Researcher: The target is a B12-binding domain-containing protein from Candidatus Hakubella thermalkaliphila.

Target sequence: MKVLLIYFDFPGDPKSLLEGWGFYSEGLASISAVLKQNKHNVSLLHLIKDISKEEFLLKIEKEKPDLIGFSFATTTFYRLSNYVKWIKMKFNIPIICGGYHPTLAPEEVLNIKEVDMVCIGEGEYPMLELCNKIEKKENYEYIDSLYVKTKDGIIKNKIRPLIENFTSTLRK

Starting nanobody, numbered sequentially: QVQLQESGGGLVQAGGSLRLSCAASGSISIYDNMTWYRQAPGKQREWVATMLYYGSTSYASSVEGRFTLSRDNAKNTVYLQMNSLKPEDTAVYYCNLKSLRRSYWGQGTQVTVSS

Predicted starting complex, target first:
Amino acid sequence: MKVLLIYFDFPGDPKSLLEGWGFYSEGLASISAVLKQNKHNVSLLHLIKDISKEEFLLKIEKEKPDLIGFSFATTTFYRLSNYVKWIKMKFNIPIICGGYHPTLAPEEVLNIKEVDMVCIGEGEYPMLELCNKIEKKENYEYIDSLYVKTKDGIIKNKIRPLIENFTSTLRK
Amino acid sequence: QVQLQESGGGLVQAGGSLRLSCAASGSISIYDNMTWYRQAPGKQREWVATMLYYGSTSYASSVEGRFTLSRDNAKNTVYLQMNSLKPEDTAVYYCNLKSLRRSYWGQGTQVTVSS
Repeated sequence: MKVLLIYFDFPGDPKSLLEGWGFYSEGLASISAVLKQNKHNVSLLHLIKDISKEEFLLKIEKEKPDLIGFSFATTTFYRLSNYVKWIKMKFNIPIICGGYHPTLAPEEVLNIKEVDMVCIGEGEYPMLELCNKIEKKENYEYIDSLYVKTKDGIIKNKIRPLIENFTSTLRK
Repeated sequence: QVQLQESGGGLVQAGGSLRLSCAASGSISIYDNMTWYRQAPGKQREWVATMLYYGSTSYASSVEGRFTLSRDNAKNTVYLQMNSLKPEDTAVYYCNLKSLRRSYWGQGTQVTVSS
């Protein structure tokens, strides 16, 4: 299936200027690698400034993603609401938020009406499981590390342990 | 497949109220979103309101505070309560059901608000 990962990297934000320098996150690159290895198509949209509604929706329409993931820090969180509203006005595409701010303040992110779910902590395996379940048309409400909105409320799944041992294993 | 049946349109005086219904039948998913659009003569179709499958609603600024979405899951029906209607609300209102893979449209229902 097609996944679009959107990363906010806005250097004009005074407090986030140094955080806005440089590469997309190693976390997003790792997520992308895991998904691609498991036969999912992944595209990245790196936003370094706001774009118009029309330009943004044209990019979404051209990509035709089955899942959209947003990654952002606390300093860029306030920009999210317009983009997710624009998506839901025109498309029914699941929206998941991850990264620093969604991990620290998942309830604040879920208060945005158009956000379907939040990933807490590291996203590689929760995102892979999510993609597989969406592709197979299976229930995806019960995936570790995801807080998921449902018609009956928010399901707050168990949070996966840190990947300390994973890093050790890879170096061996 | 999904079929959409719209009802509740009509003629009403300014300041009045109407309730539109969109009943869905066929292969309906628990992840389907329902959206209302409208199109006035000579204008492009515009977004009015969206009901997300988990119950959250959002509205165009021109109708916020006056229009309210609700639903009856047992009947697979979404309602648009339109209060404090204005002549500029005159349009054909379209129900649109968005599944994860497909989008379905109703035939439209006319709403006419006289001054």

Modeller: All structures and outcomes here are computed predictions about the interface, not measurements.

Researcher: Suppose the binder gets Tyr53Asp and Thr57Glu. What happens to binding?

Modeller: It likely weakens sharply. In CDR2, Tyr53 hydrogen-bonds to the backbone of target Lys149, and Thr57's backbone bonds to target Lys113. The variant has no reliable placement, perhaps because the new acids sit near target Asp116 and Glu114. The starting design remains the reference.

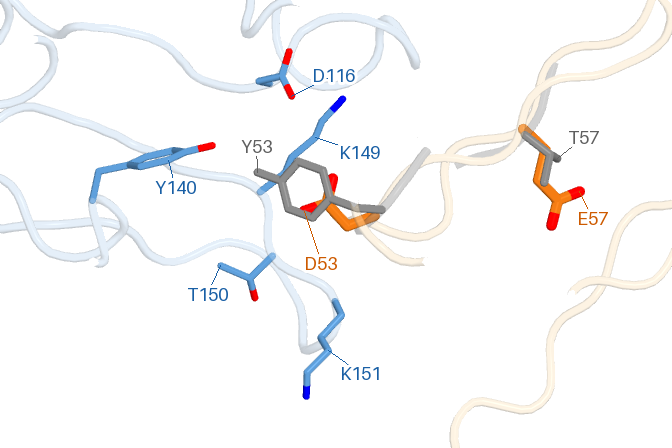
Tyr53Asp and Thr57Glu on the earlier pose near target Asp116 and Lys149, with old side chains gray, new ones orange and target residues blue. Only one of the repeated predictions is pictured each time, with dashes for its possible hydrogen bonds; the text follows the consensus of the predictions, so the two can differ.

Researcher: Any benefit from Lys98Tyr in CDR3?

Modeller: None, it's a large predicted liability. Lys98 lies against target Lys90, Phe91 and Asn92, and its backbone bonds to Asn92. With tyrosine, no dependable pose emerges. A rigid ring may not fit where a flexible chain does.

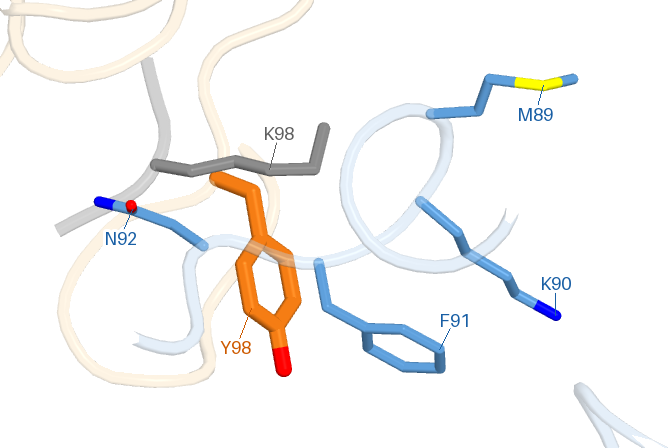
Lys98Tyr beside target Lys90, Phe91 and Asn92.

Researcher: I'm curious whether Tyr53Lys with Leu100Tyr holds the target more firmly than the reference.

Modeller: No, far less firmly in the prediction. The pair replaces the tyrosine bonded to target Lys149 and the CDR3 leucine resting on target Pro94. The binding mode becomes uncertain, and either mutation could be responsible.

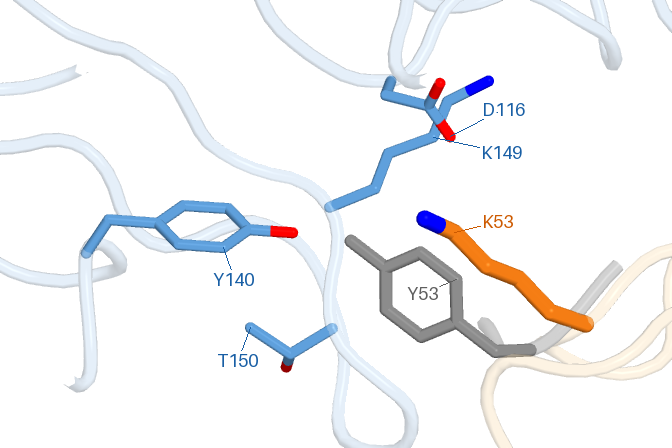
Tyr53Lys near target Asp116, Tyr140 and Lys149.

Researcher: What if we introduce Lys98Phe and Ser99Arg?

Modeller: Binding probably drops steeply, with no trustworthy pose. Ser99 only grazes target Asn92, so it has little contact to lose. Arginine may crowd the site, but a second ring faring badly at 98 suggests that lysine matters.

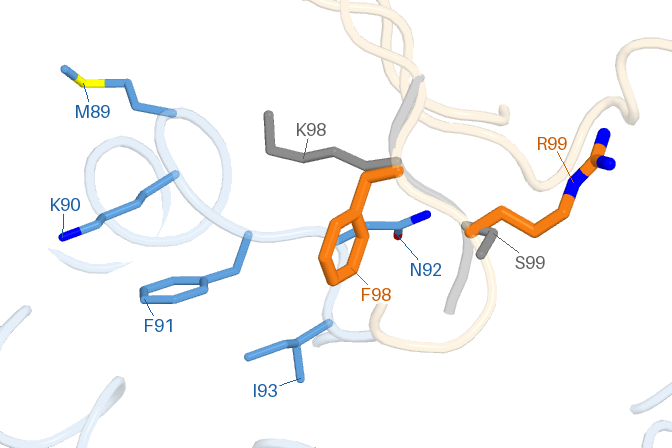
Lys98Phe and Ser99Arg on the earlier pose, beside target residues Met89 to Ile93.

Researcher: Is anything gained from Tyr53Gln with Leu100Ile?

Modeller: No, the predicted cost is large, and the binder has no clear placement. Isoleucine keeps position 100 hydrophobic, while glutamine gives up the ring at 53. Acidic, basic and neutral replacements all accompany losses, suggesting a need for Tyr53, though none comes alone.

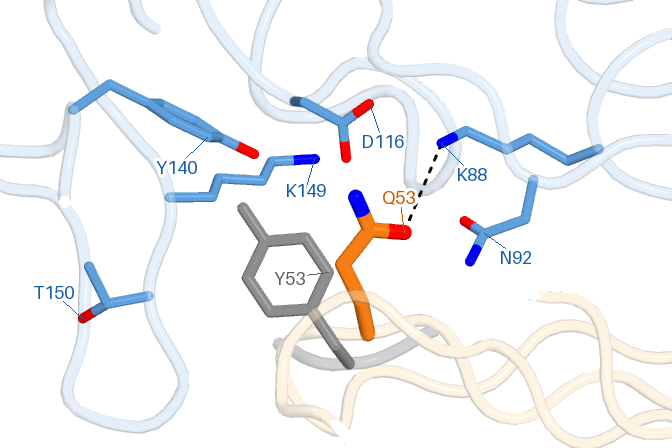
Tyr53Gln near target Asp116, Tyr140 and Lys149.

Researcher: Does Ser56Gly in CDR2 give a firmer hold?

Modeller: Yes, a firmer one is predicted, making this the reference. Ser56 touches target Lys113, whereas glycine makes no lasting contact. Binder Leu52 trades target Glu114 for Lys113, and binder Tyr31 and Tyr54 gain hydrogen bonds to target Glu141 and Lys149, respectively. Some packing by Tyr54 and Lys98 is lost. Glycine's flexibility may let the loop settle better.

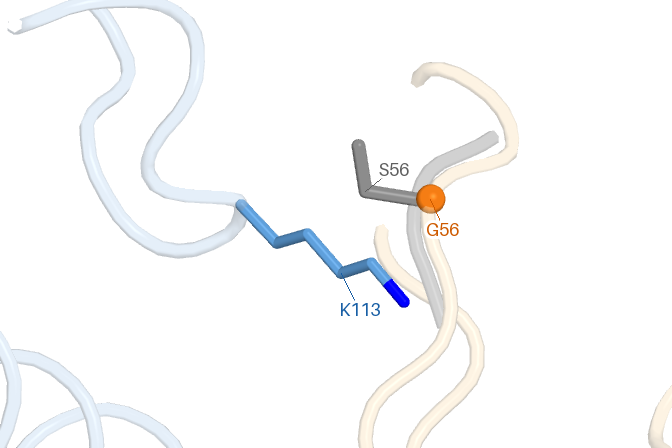
Ser56Gly beside target Lys113.

Researcher: Suppose we add Ser58Asn and Leu100Phe. How does binding respond?

Modeller: It probably weakens, so the reference stands. In CDR2, asparagine keeps serine's hydrogen bond to target Glu114. Leu100 now rests on target Asp66 and Ile93, and phenylalanine swaps Ile93 for Ile134. Binder Tyr53 and Lys98 even gain contacts, so the contacts don't explain the decline.

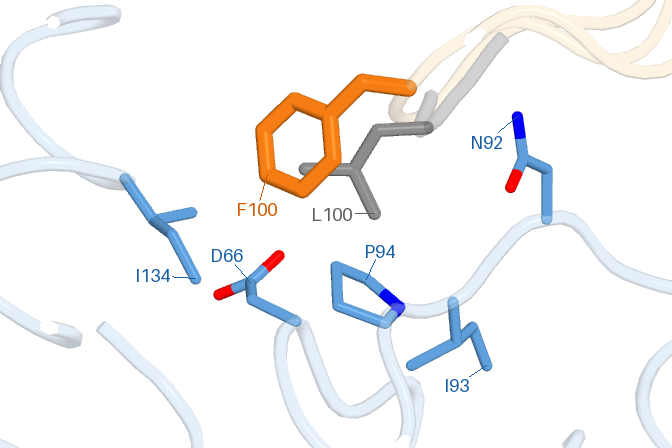
Leu100Phe among target Asp66, Ile93, Pro94 and Ile134.

Researcher: Any benefit from Ile30Arg with Leu100Phe?

Modeller: Yes, a predicted benefit, and both enter the reference. In CDR1, Ile30 has no consistent partner, but arginine forms a salt bridge with target Glu141. Phe100 again meets target Asp66 and Ile134, and binder Lys98 regains packing on target Asn92. Since the previous round shares Phe100, the salt bridge plausibly helps, though neither mutation is isolated.

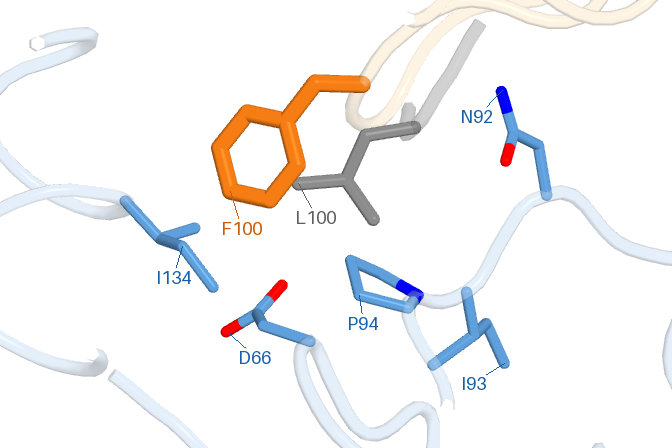
Leu100Phe near target Asp66, Asn92 and Ile134.

Researcher: Would Ser99Leu with Phe100Tyr leave the target bound more firmly?

Modeller: No, much less firmly, as modelled. Leu99 finds no stable partner, and Tyr100 leaves target Asp66 and Ile134, only brushing Asn92. The binder shifts, losing Tyr31's packing on target Glu141 and Tyr59's backbone bond to target Lys85. The added hydroxyl may suit this partly hydrophobic patch poorly, or leucine may disturb the loop.

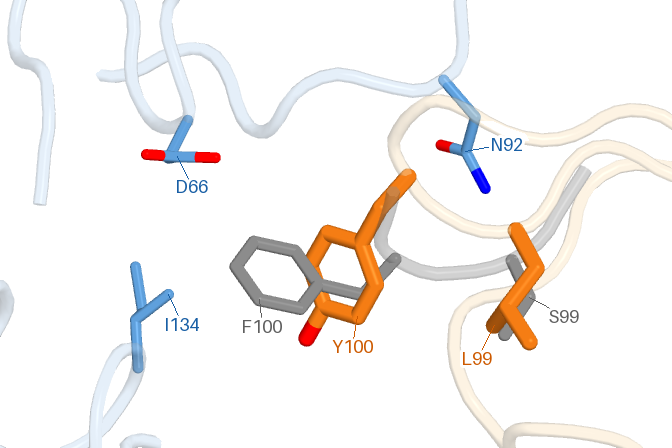
Phe100Tyr and Ser99Leu near target Asp66, Asn92 and Ile134.

Researcher: What happens with Tyr31Ala and Tyr59Arg?

Modeller: Binding likely falls a long way, and no convincing pose remains. Alanine cannot reproduce Tyr31's packing on target Tyr140 and Glu141, or its side-chain hydrogen bond to Glu141. In CDR2, Arg59 might also bring positive charge near target Lys85.

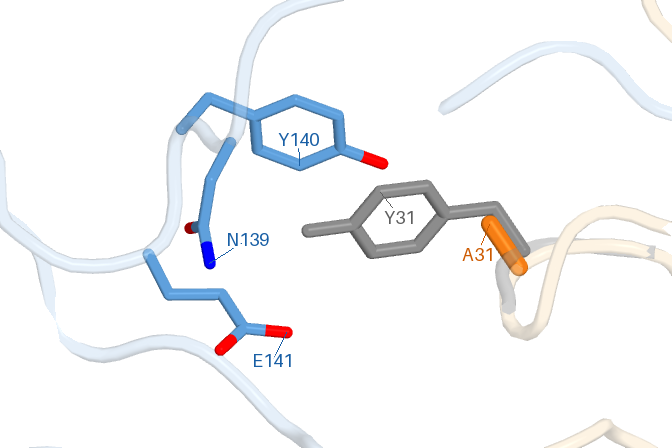
Tyr31Ala on the earlier pose, near target Asn139, Tyr140 and Glu141.

Researcher: Does Tyr31Trp alone offer any benefit?

Modeller: None, it's a severe predicted liability, leaving the placement unresolved. Tryptophan is aromatic but bulkier, and lacks the hydroxyl available to target Glu141. The site seems to need tyrosine's particular shape and chemistry.

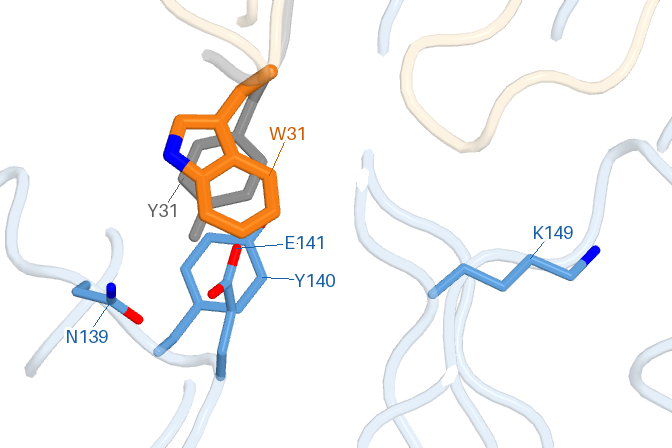
Tyr31Trp on the earlier pose, near target Tyr140, Glu141 and Lys149.

Researcher: I'd like to know whether Leu52Phe with Arg102Asp tightens the hold.

Modeller: Yes, it's predicted to, and this becomes the reference. Phe52 keeps leucine's contacts with target Lys88 and Lys113 and adds Glu114, plausibly covering more of their hydrocarbon stems. Position 102 in CDR3 has no regular contact either way, but the charge reversal could still contribute.

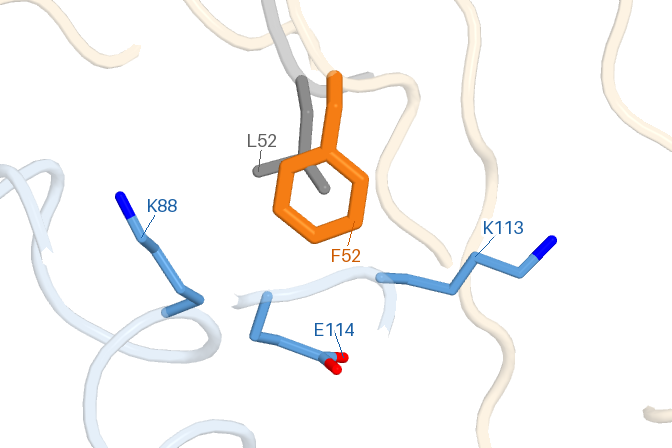
Leu52Phe against target Lys88, Lys113 and Glu114.

Researcher: Suppose Arg30Leu and Tyr54Gly go in. What follows?

Modeller: Probably much weaker binding, with no credible pose. Leucine cannot form the salt bridge to target Glu141. Glycine removes a side chain that lies against target Lys113, Lys149 and Thr150 and hydrogen-bonds to Lys149 and the Lys113 backbone. Either loss could matter.

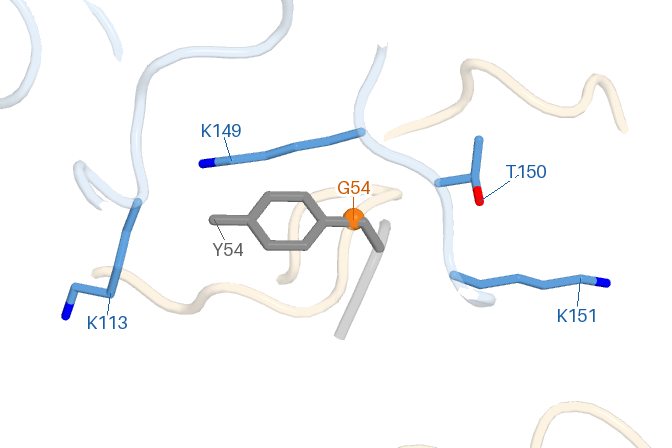
Tyr54Gly near target Lys113, Lys149 and Thr150.

Researcher: Any advantage in Phe52Leu with Tyr54Pro?

Modeller: None, the predicted penalty is heavy and the pose is in doubt. Earlier references accommodate Leu52, so proline is the stronger suspect. It removes Tyr54's ring and hydroxyl and may distort CDR2.

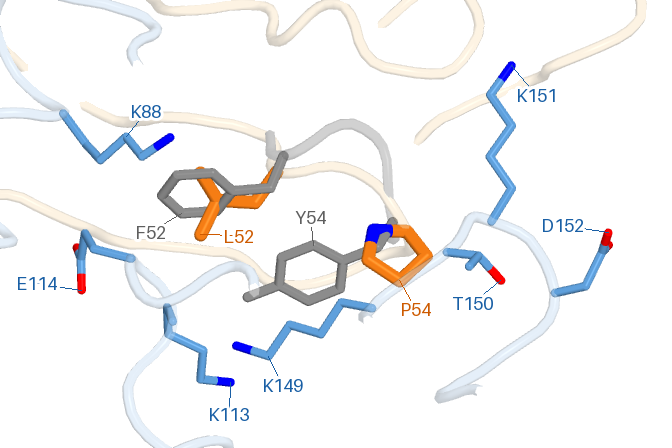
Phe52Leu and Tyr54Pro on the earlier pose, near target Lys88, Lys113 and Lys149.

Researcher: Do Ser58Phe and Ser99Ala bind the target more firmly?

Modeller: No, far less firmly by prediction. Ala99, like serine, scarcely reaches target Asn92. Phe58 gives up the hydrogen bond to target Glu114 and leans on Lys85, while binder Trp47 and Tyr59 lose their Lys85 contacts and Tyr54 loses a bond to target Lys149. The ring may be displacing its neighbours.

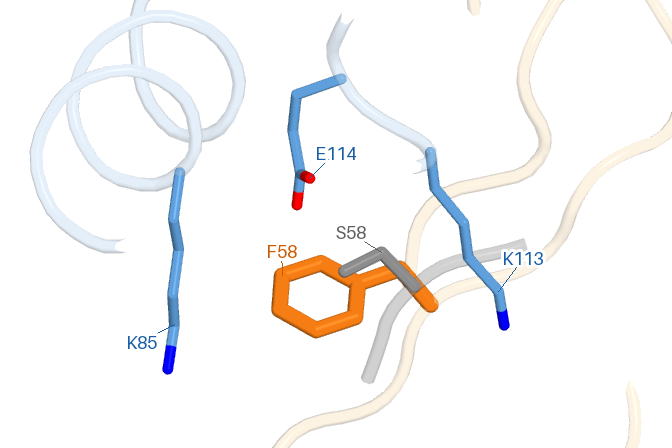
Ser58Phe near target Lys85, Lys113 and Glu114.

Researcher: What would Arg101Leu in CDR3 do?

Modeller: It would probably weaken binding. Arginine's salt bridge with target Asp66 gives way to packing on Lys64, Phe91 and Ile93. Binder Tyr53 and Lys98 gain contacts, but Tyr31 and Phe52 lose some, and Ser58 loses its bond to target Glu114. The new packing apparently doesn't compensate, so the reference stays.

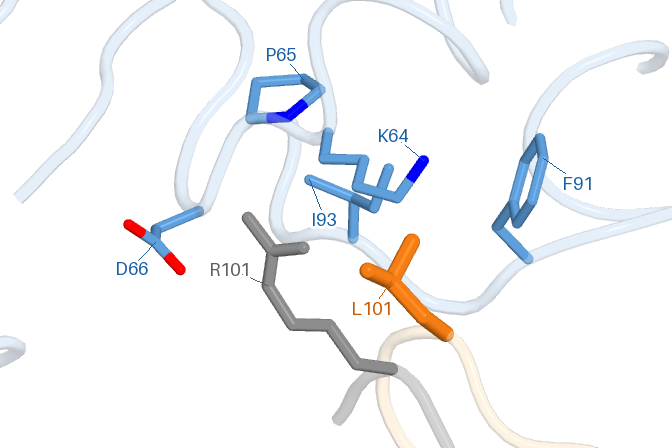
Arg101Leu near target Lys64, Asp66, Phe91 and Ile93.

Researcher: Which design is best overall?

Modeller: The one carrying Ile30Arg, Leu52Phe, Ser56Gly, Leu100Phe and Arg102Asp. It is predicted to bind far better than the start, with a confidently modelled interface.

Its sequence: QVQLQESGGGLVQAGGSLRLSCAASGSISRYDNMTWYRQAPGKQREWVATMFYYGGTSYASSVEGRFTLSRDNAKNTVYLQMNSLKPEDTAVYYCNLKSFRDSYWGQGTQVTVSS

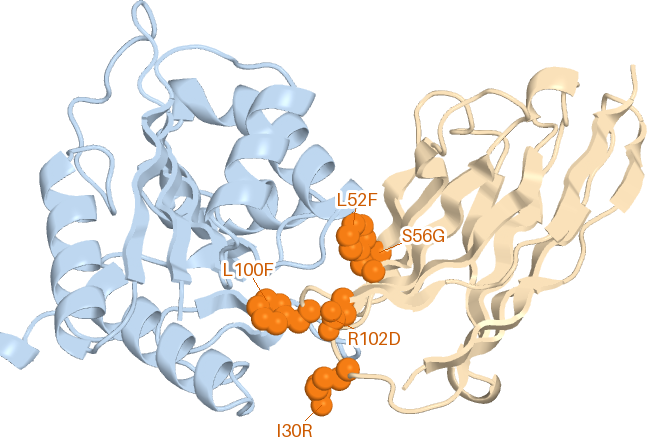
The final complex, with the target pale blue, the binder pale orange and the changed side chains as orange spheres.

Researcher: What does this target want from a binder?

Modeller: The predictions favor arginines at binder positions 30 and 101, pairing with target Glu141 and Asp66, and tyrosines at 31, 53 and 54, combining packing with hydrogen bonds around target Glu141, Lys149 and Lys113. They favor phenylalanine at 52 and 100, though both arrive with other mutations, along with glycine at 56, small polar Ser58 facing target Glu114, and flexible Lys98 along target Lys90 to Asn92. Binder Asn33 and framework Tyr37 and Trp47, never varied, support the interface at target Asn92, Met89 and Lys85.

The predictions argue against replacing those tyrosines, putting rings at 58 or 98, or trading the salt bridge at 101 for hydrophobic contact.